User: The target is the SOS response-associated peptidase YedK from Sphingosinicella: MTAAVHKRAPSERWRDGPGKRAQIVVWEDGAARQRRCKWGLAPREPYGDPISLLRSEGRTIVNPCLIIASEFEVEAGMGSRRKRYSVRLVTDEPFFCFAGMWRPATDEWPEAFAALTTEAGPDVAPYKDRQLAVVRPEDWEDWLRQRRTVAEILRPFPKGSFDIST
The starting design is a 74-residue minibinder: MTKKEKRRLKRSRKFLAKADKQGDLLALALLHFILTNKGEGNIDNKPFASGIKGVLEVVGKTIAKVEKEKAENQ

Backbone model:
Amino acid sequence: MTAAVHKRAPSERWRDGPGKRAQIVVWEDGAARQRRCKWGLAPREPYGDPISLLRSEGRTIVNPCLIIASEFEVEAGMGSRRKRYSVRLVTDEPFFCFAGMWRPATDEWPEAFAALTTEAGPDVAPYKDRQLAVVRPEDWEDWLRQRRTVAEILRPFPKGSFDIST
Amino acid sequence: MTKKEKRRLKRSRKFLAKADKQGDLLALALLHFILTNKGEGNIDNKPFASGIKGVLEVVGKTIAKVEKEKAENQ
Repeated sequence: MTAAVHKRAPSERWRDGPGKRAQIVVWEDGAARQRRCKWGLAPREPYGDPISLLRSEGRTIVNPCLIIASEFEVEAGMGSRRKRYSVRLVTDEPFFCFAGMWRPATDEWPEAFAALTTEAGPDVAPYKDRQLAVVRPEDWEDWLRQRRTVAEILRPFPKGSFDIST
Repeated sequence: MTKKEKRRLKRSRKFLAKADKQGDLLALALLHFILTNKGEGNIDNKPFASGIKGVLEVVGKTIAKVEKEKAENQ
């Protein structure tokens, strides 16, 4: 039996460390700031897998962030019939943001973030039961500054909000 | 410039104009981060580079103007 084998770069993969770096947006010192973080929070258990996705429901969000995007992907299907679908918000805006949370570096793990998920809305539900949490433009500041509840901000989008293509 | 790139540029200019009119510093900062991102993150900014220099300049001026006005009101 063969377990999945991880290729390790010593400096970037301490204890099977996080994946690629990406830029996130946080609220610091009264303004939006960019931070460059590894995608993957420290594992819950020693030597566990990094945490790249977290369910948002019922979670206390510490250090919220925004992740700027023009699309995201959903994999759906079974076995050899699995397909990747591109999901794009139907909007006049040039981009959208999904919700995340980040942690500062510790002695044992680099500065990192995870993306948050919600139950799939009506556009995504035919493909998968979870989706990345998209933050509406009017809610970006309240998300970063934690002025409203997670449930209020990460509420589902109505049918027709996302265009899904292959 | 491709059809997709033309659409992105048009939408970016419209977004910038709206954010500027409203004094929306967060929206301006987000656009600035996209335009200065060098291939890291979830947005490839290469399609904008040749067509958006003026947008980037306006974003920079707008941010500086708002920060100056904040300092003068303290």
Where do they meet?

Reply: All structures and outcomes here are inferred from computed predictions, not measured. The binder's second helix lies across a hydrophobic patch formed by target V25, I68, F95, W140 and L144, while its first helix covers the target loop around P94. At the edge, binder N37 hydrogen-bonds to target Q23, and binder E40 forms a salt bridge with target R36.

User: Binder F15, in the first helix, touches target E93, P94, F95 and W140. Binder F33, in the second, touches target V25, A32, R33 and Q34. Does F15→Y/F33→A make the association less stable?

Reply: Yes, it is predicted to be less stable, so the start remains the working design. The variant cannot be placed reliably on the target, and the effects of the two substitutions cannot be separated.

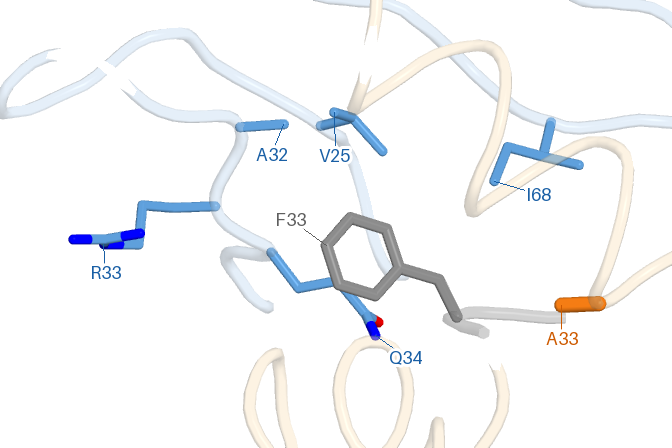
F33→A laid onto the earlier pose, with the old side chain gray, the new one orange, and target V25, A32, R33, Q34 and I68 blue. These views use one predicted model apiece and draw its polar contacts as dashes; the description keeps to bonds found in a majority of the models.

User: Binder I34, in the second helix, rests against target I68 and F95. Is I34→F favourable for binding?

Reply: Yes, the prediction is strongly favourable, and this becomes the working design. F34 keeps both partners and adds target P94. The binder shifts, bringing its R11 against target E93 and its L31 against target F95, while its I43 leaves target I68. The larger ring probably fills this hydrophobic surface more completely.

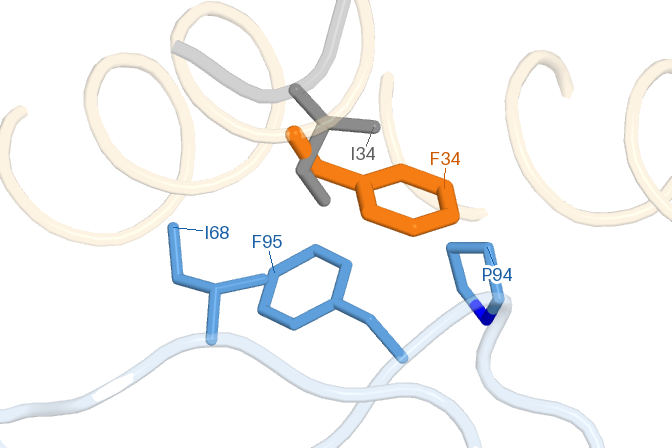
I34→F with target I68, P94 and F95.

User: Verdict on F33→A alone, removing the ring that lies against target V25, A32, R33 and Q34?

Reply: Neutral in the prediction, so the working design keeps F33. The alanine touches target Q34 and I68. In a shifted pose, binder L30 reaches target L66 and C97 and binder H32 hydrogen-bonds to target Q34, but binder E40 loses its salt bridge. These gains and losses may cancel.

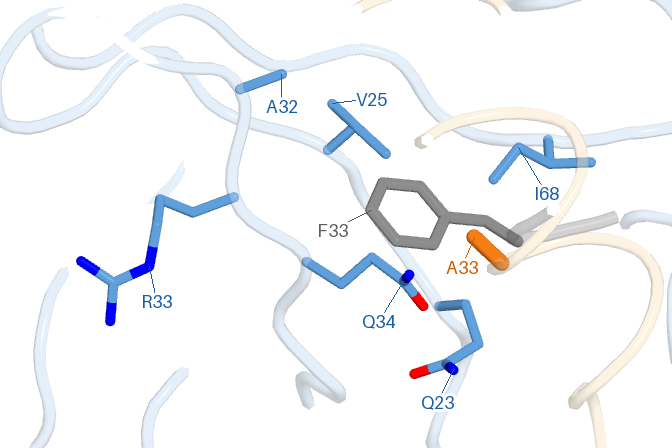
F33→A with target Q23, V25, A32, R33, Q34 and I68.

User: Binder K46, in the third helix, has no lasting contact with the target. Does K46→P destabilize the association?

Reply: Yes, predicted stability falls sharply, and K46 stays. No dependable binding arrangement emerges. Proline lacks the backbone hydrogen that helical bonding needs, so it may disrupt the fold that supports the interface.

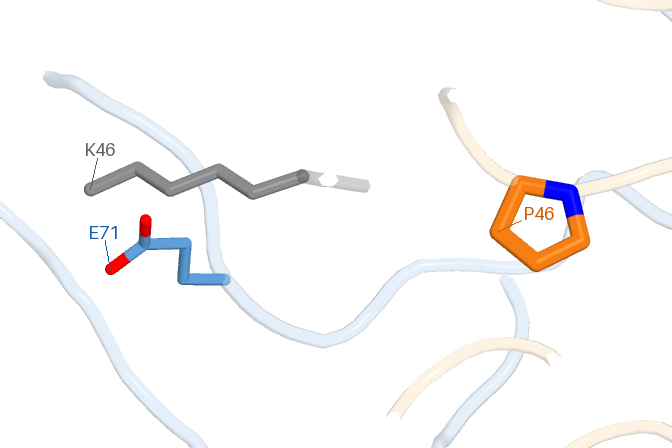
K46→P laid onto the earlier pose, with target E71.

User: In the second helix, binder A29 only grazes target A32, and binder G41 grazes target A22. Is A29→R/G41→E a favourable change?

Reply: Yes, it is predicted to be highly favourable, and both substitutions enter the working design. The contacts do not explain this: R29 just brushes target A31 and A32, and E41 has no steady partner. As the pose shifts, binder L30 loses target I68 and binder E40 loses its salt bridge. Replacing glycine may steady the helix, but neither substitution can be credited alone.

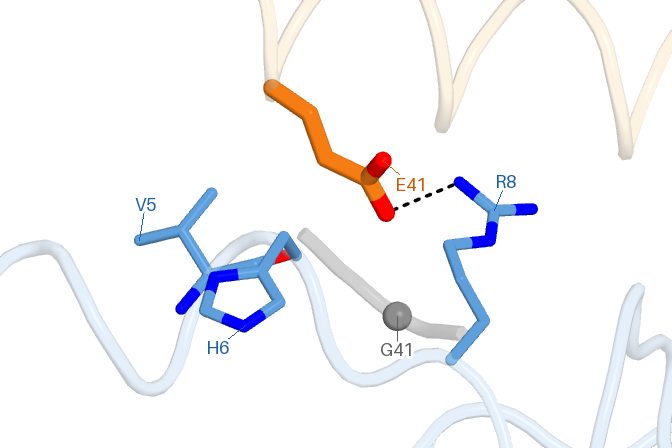
G41→E with target V5, H6 and R8, the old binder laid onto the new pose.

User: Also in the second helix, binder L26 touches target W140, E141 and L144, and binder L30 touches target V25, F95 and W140. Verdict on L26→K/L30→G?

Reply: Severely detrimental to predicted binding, so both leucines stay. The variant has no reliable placement. Putting a charge on the hydrophobic patch while deleting a neighbouring side chain probably dismantles the central packing.

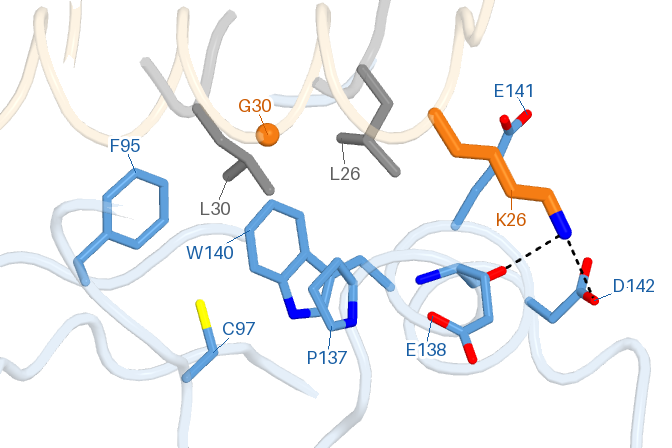
L26→K/L30→G with target F95, C97, W140 and E141.

User: Binder E41 has no steady target partner. Does E41→N make the association less stable?

Reply: No, computed stability is about the same, and E41 is kept. Asparagine also finds no lasting partner, which suggests that the negative charge is not essential here.

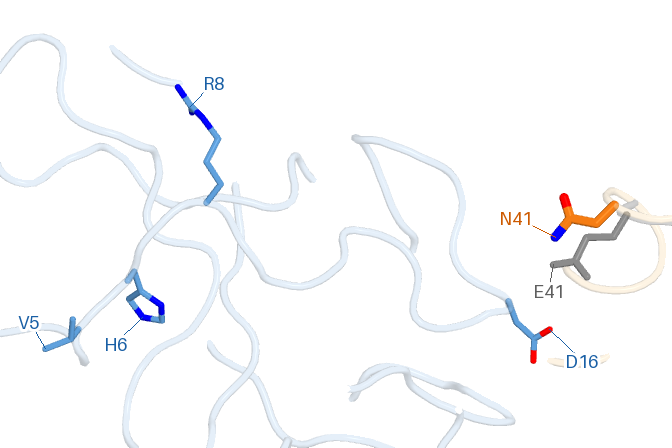
E41→N with target V5, H6, R8 and D16.

User: Is L30→A favourable, shortening the binder side chain that meets target V25, F95 and W140?

Reply: No, it is predicted to be unfavourable, and L30 stays. Alanine retains only target F95, although binder R29 now rests on target A32. Leucine's length seems necessary to span the patch.

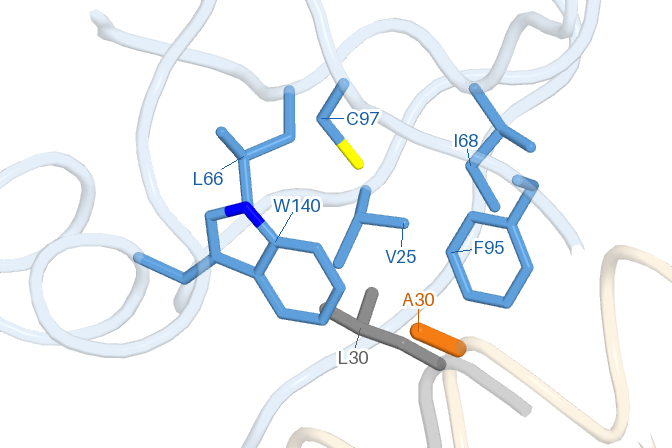
L30→A with target V25, L66, I68, F95, C97 and W140.

User: In the first helix, binder R11 now touches target D92 and P94, and binder F15 touches target E93, P94, F95 and W140. Verdict on R11→K/F15→R?

Reply: Neutral as modelled, so neither is carried forward. K11 lies along target D92, E93 and P94 and hydrogen-bonds to the backbone of target T91. Binder R15 forms a salt bridge with target E93 and keeps P94, but loses F95 and W140. Elsewhere, binder R8 and R29 gain packing, while binder D24 approaches the like-charged target E141. The new contacts may offset that repulsion and the lost aromatic packing.

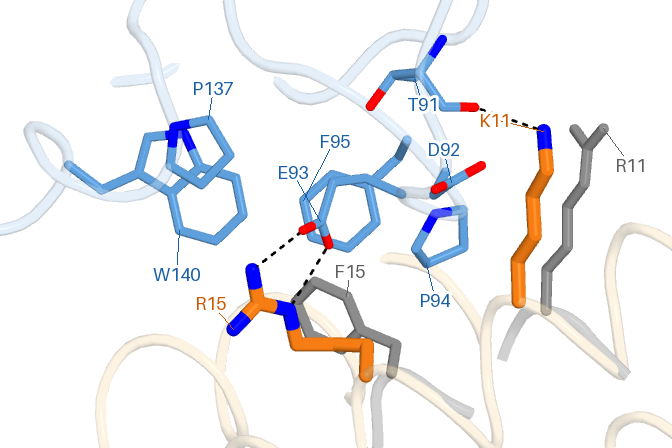
R11→K/F15→R with target T91 through F95 and W140.

User: Binder L26 sits against target W140, E141 and L144, while binder E41 remains unpaired. Does L26→N/E41→Y make the association less stable?

Reply: Yes, it is expected to be far less stable, and the working design is unchanged. The binder's position becomes uncertain. Asparagine is probably a poor match for the hydrophobic surface that leucine covers, though the tyrosine may also contribute.

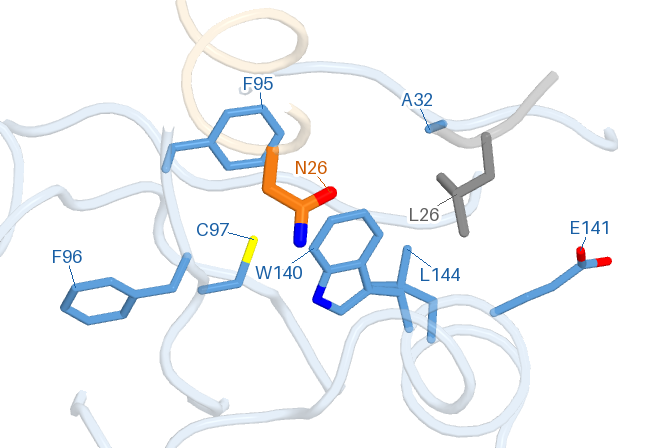
L26→N laid onto the earlier pose, with target A32, F95, W140, E141 and L144.

User: Is E41→L, at that same unpaired binder position, favourable?

Reply: No, the prediction is strongly unfavourable, so E41 stays. The pose shifts, but leucine makes no steady target contact either, leaving the loss unexplained by contacts. Since asparagine is tolerated, this position may prefer a polar side chain.

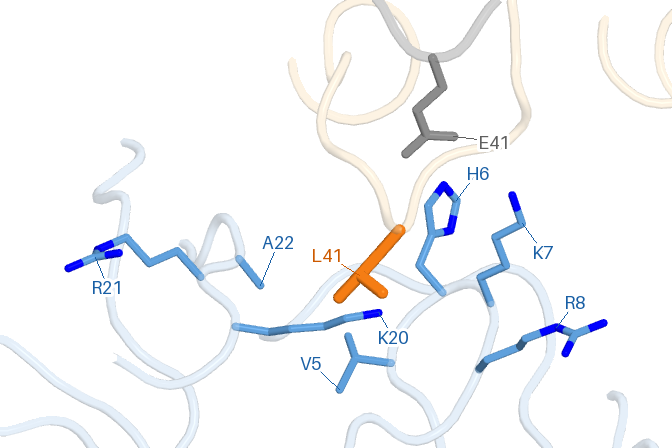
E41→L with target V5, H6, R8, R21 and A22, the old binder laid onto the new pose.

User: Binder F34 touches target I68, P94 and F95. Verdict on F34→Y/E41→D, which also shortens the unpaired glutamate?

Reply: Neutral by prediction, and neither is adopted. Y34 preserves the ring's contacts and adds a hydrogen bond to the backbone of target P94. D41 forms a salt bridge with target R8 and touches target P10. The new polar bonds may only repay the cost of displacing water.

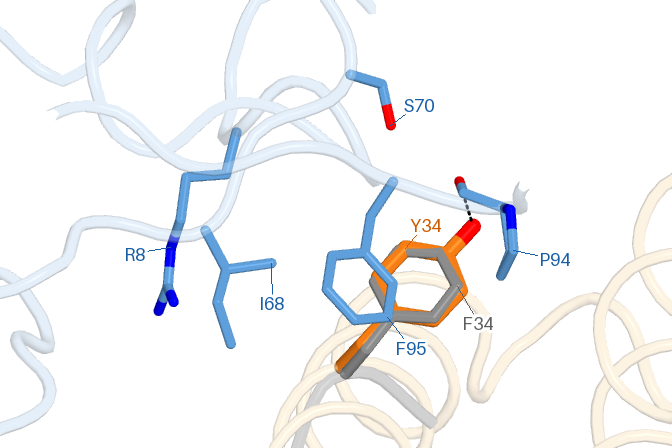
F34→Y with target R8, I68, S70, P94 and F95.

User: Binder F33 still touches target V25, A32, R33 and Q34. With R29 and E41 now in the binder, does F33→A make the association less stable?

Reply: No, the modelled association becomes more stable, and A33 joins the working design. It touches target Q34 and I68 in a shifted pose. Binder R11 hydrogen-bonds to the backbone of target T91, and binder L26 and R29 settle against target A32, though binder N37 loses a hydrogen bond to target Q34. A small side chain may let the helix seat better. The same substitution is neutral in the earlier design, so its value appears to depend on the surrounding sequence.

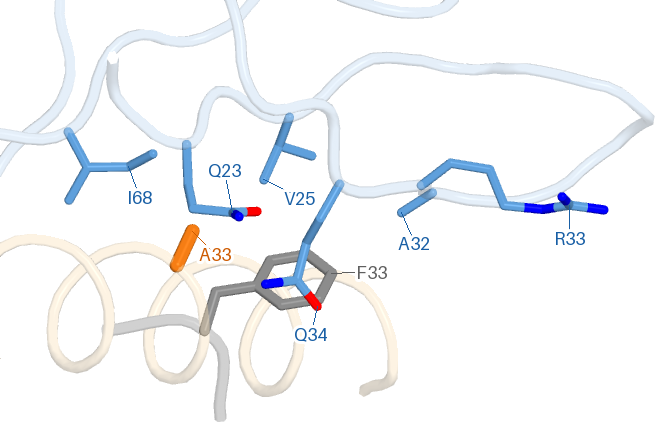
F33→A with target Q23, V25, A32, R33, Q34 and I68.

User: Binder L30 now contacts target V25, L66, I68, F95, C97 and W140. On the same helix, H32 touches and hydrogen-bonds to target Q34. Is L30→Y/H32→T favourable?

Reply: No, it is computed to be very unfavourable, and both are left out. Y30 reaches target L144 but loses I68 and C97, while T32 touches target Q34 without the hydrogen bond. Binder F15 loses target W140, and binder L26 trades target W140 and L144 for W27. Tyrosine may crowd its neighbours off the patch, although threonine could share the blame.

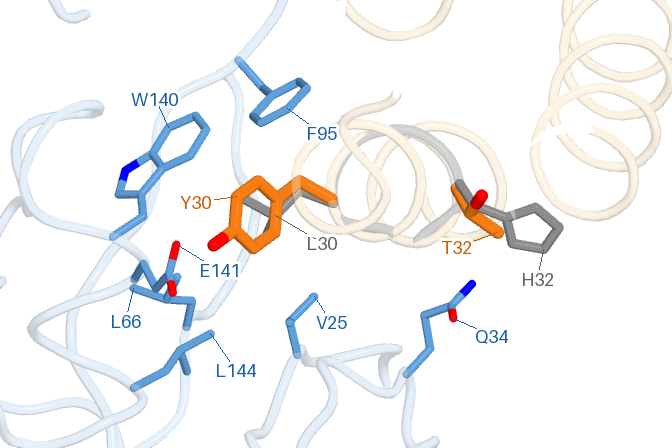
L30→Y/H32→T with target V25, Q34, L66, F95, W140 and L144.

User: Binder R29 lies against target A32 and Q34, hydrogen-bonding to the latter. Verdict on R29→F?

Reply: Detrimental in the prediction, so R29 stays. Phenylalanine keeps only target A32. Binder E41 gains a salt bridge with target R15, but binder R8 and R11 lose their hydrogen bonds to the target backbone, and binder L26 leaves target A32. Arginine's polar tip probably helps position the helix through target Q34.

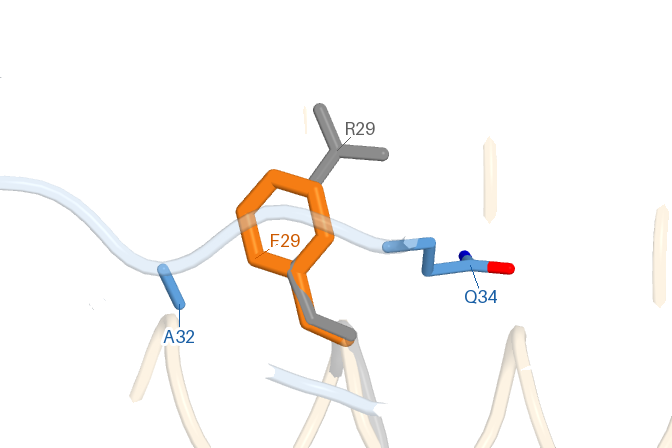
R29→F with target A32 and Q34.

User: Binder L31, in the second helix, touches target F95. Does L31→K make the association less stable?

Reply: Yes, predicted stability drops greatly, and L31 is retained. Lysine reaches target P94 as well as F95, but binder R8 and R11 lose their hydrogen bonds to the backbone of target P94 and T91, and R11 also leaves target D92. A positive charge beside the hydrophobic patch may disturb how the first helix meets this loop.

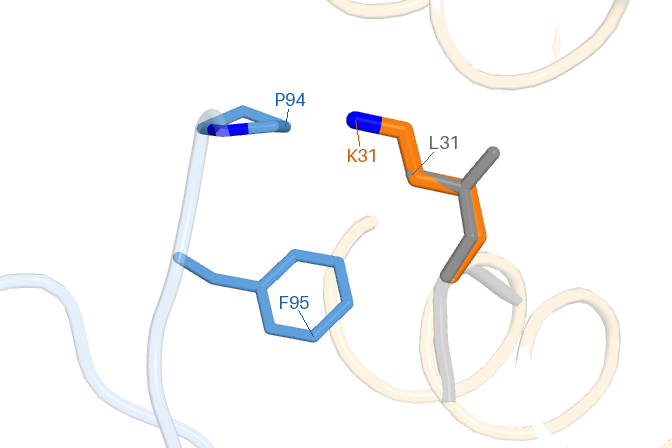
L31→K with target P94 and F95.

User: Which design is best overall?

Reply: The one carrying A29→R/F33→A/I34→F/G41→E, which has a confidently modelled interface and is predicted to bind far better than the start: MTKKEKRRLKRSRKFLAKADKQGDLLALRLLHAFLTNKGEENIDNKPFASGIKGVLEVVGKTIAKVEKEKAENQ

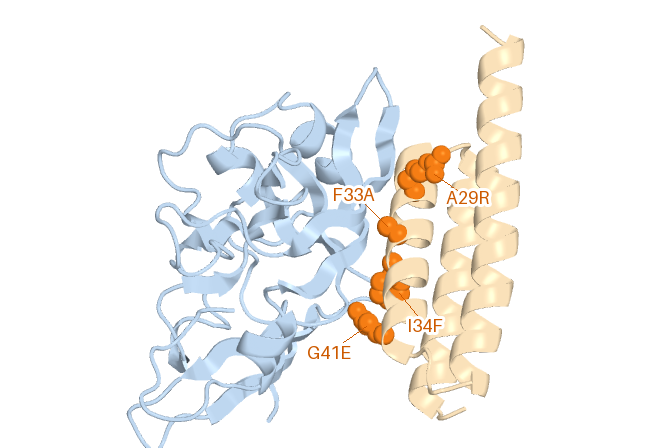
The whole final complex, with the target pale blue, the binder pale orange, and side chains that differ from the start as orange spheres.

User: What does this target want from a binder?

Reply: The predictions favour a hydrophobic helical face, with binder L26, L30, L31 and an aromatic ring at 34 covering the patch around target I68, F95 and W140. Leucine fits position 30 better than alanine, while alanine helps at 33 once R29 and E41 are present.

Around that core they favour polar partners: binder R29 and H32 for target Q34, binder N37 for target Q23, and binder R8, R11 and K18 for the target loop from T91 to P94. The final model also pairs binder E40 with target R36. Most of these roles rest on modelled contacts, with only R29 tested alone. Binder F15 covers the loop too, though arginine is tolerated there alongside K11, and binder position 41 does best with a polar side chain.

In the binder, the predictions argue against proline at 46, lysine at 31, phenylalanine at 29 and leucine at 41. On the less certain evidence of paired substitutions, they also disfavour polar residues at 26 and glycine or tyrosine at 30.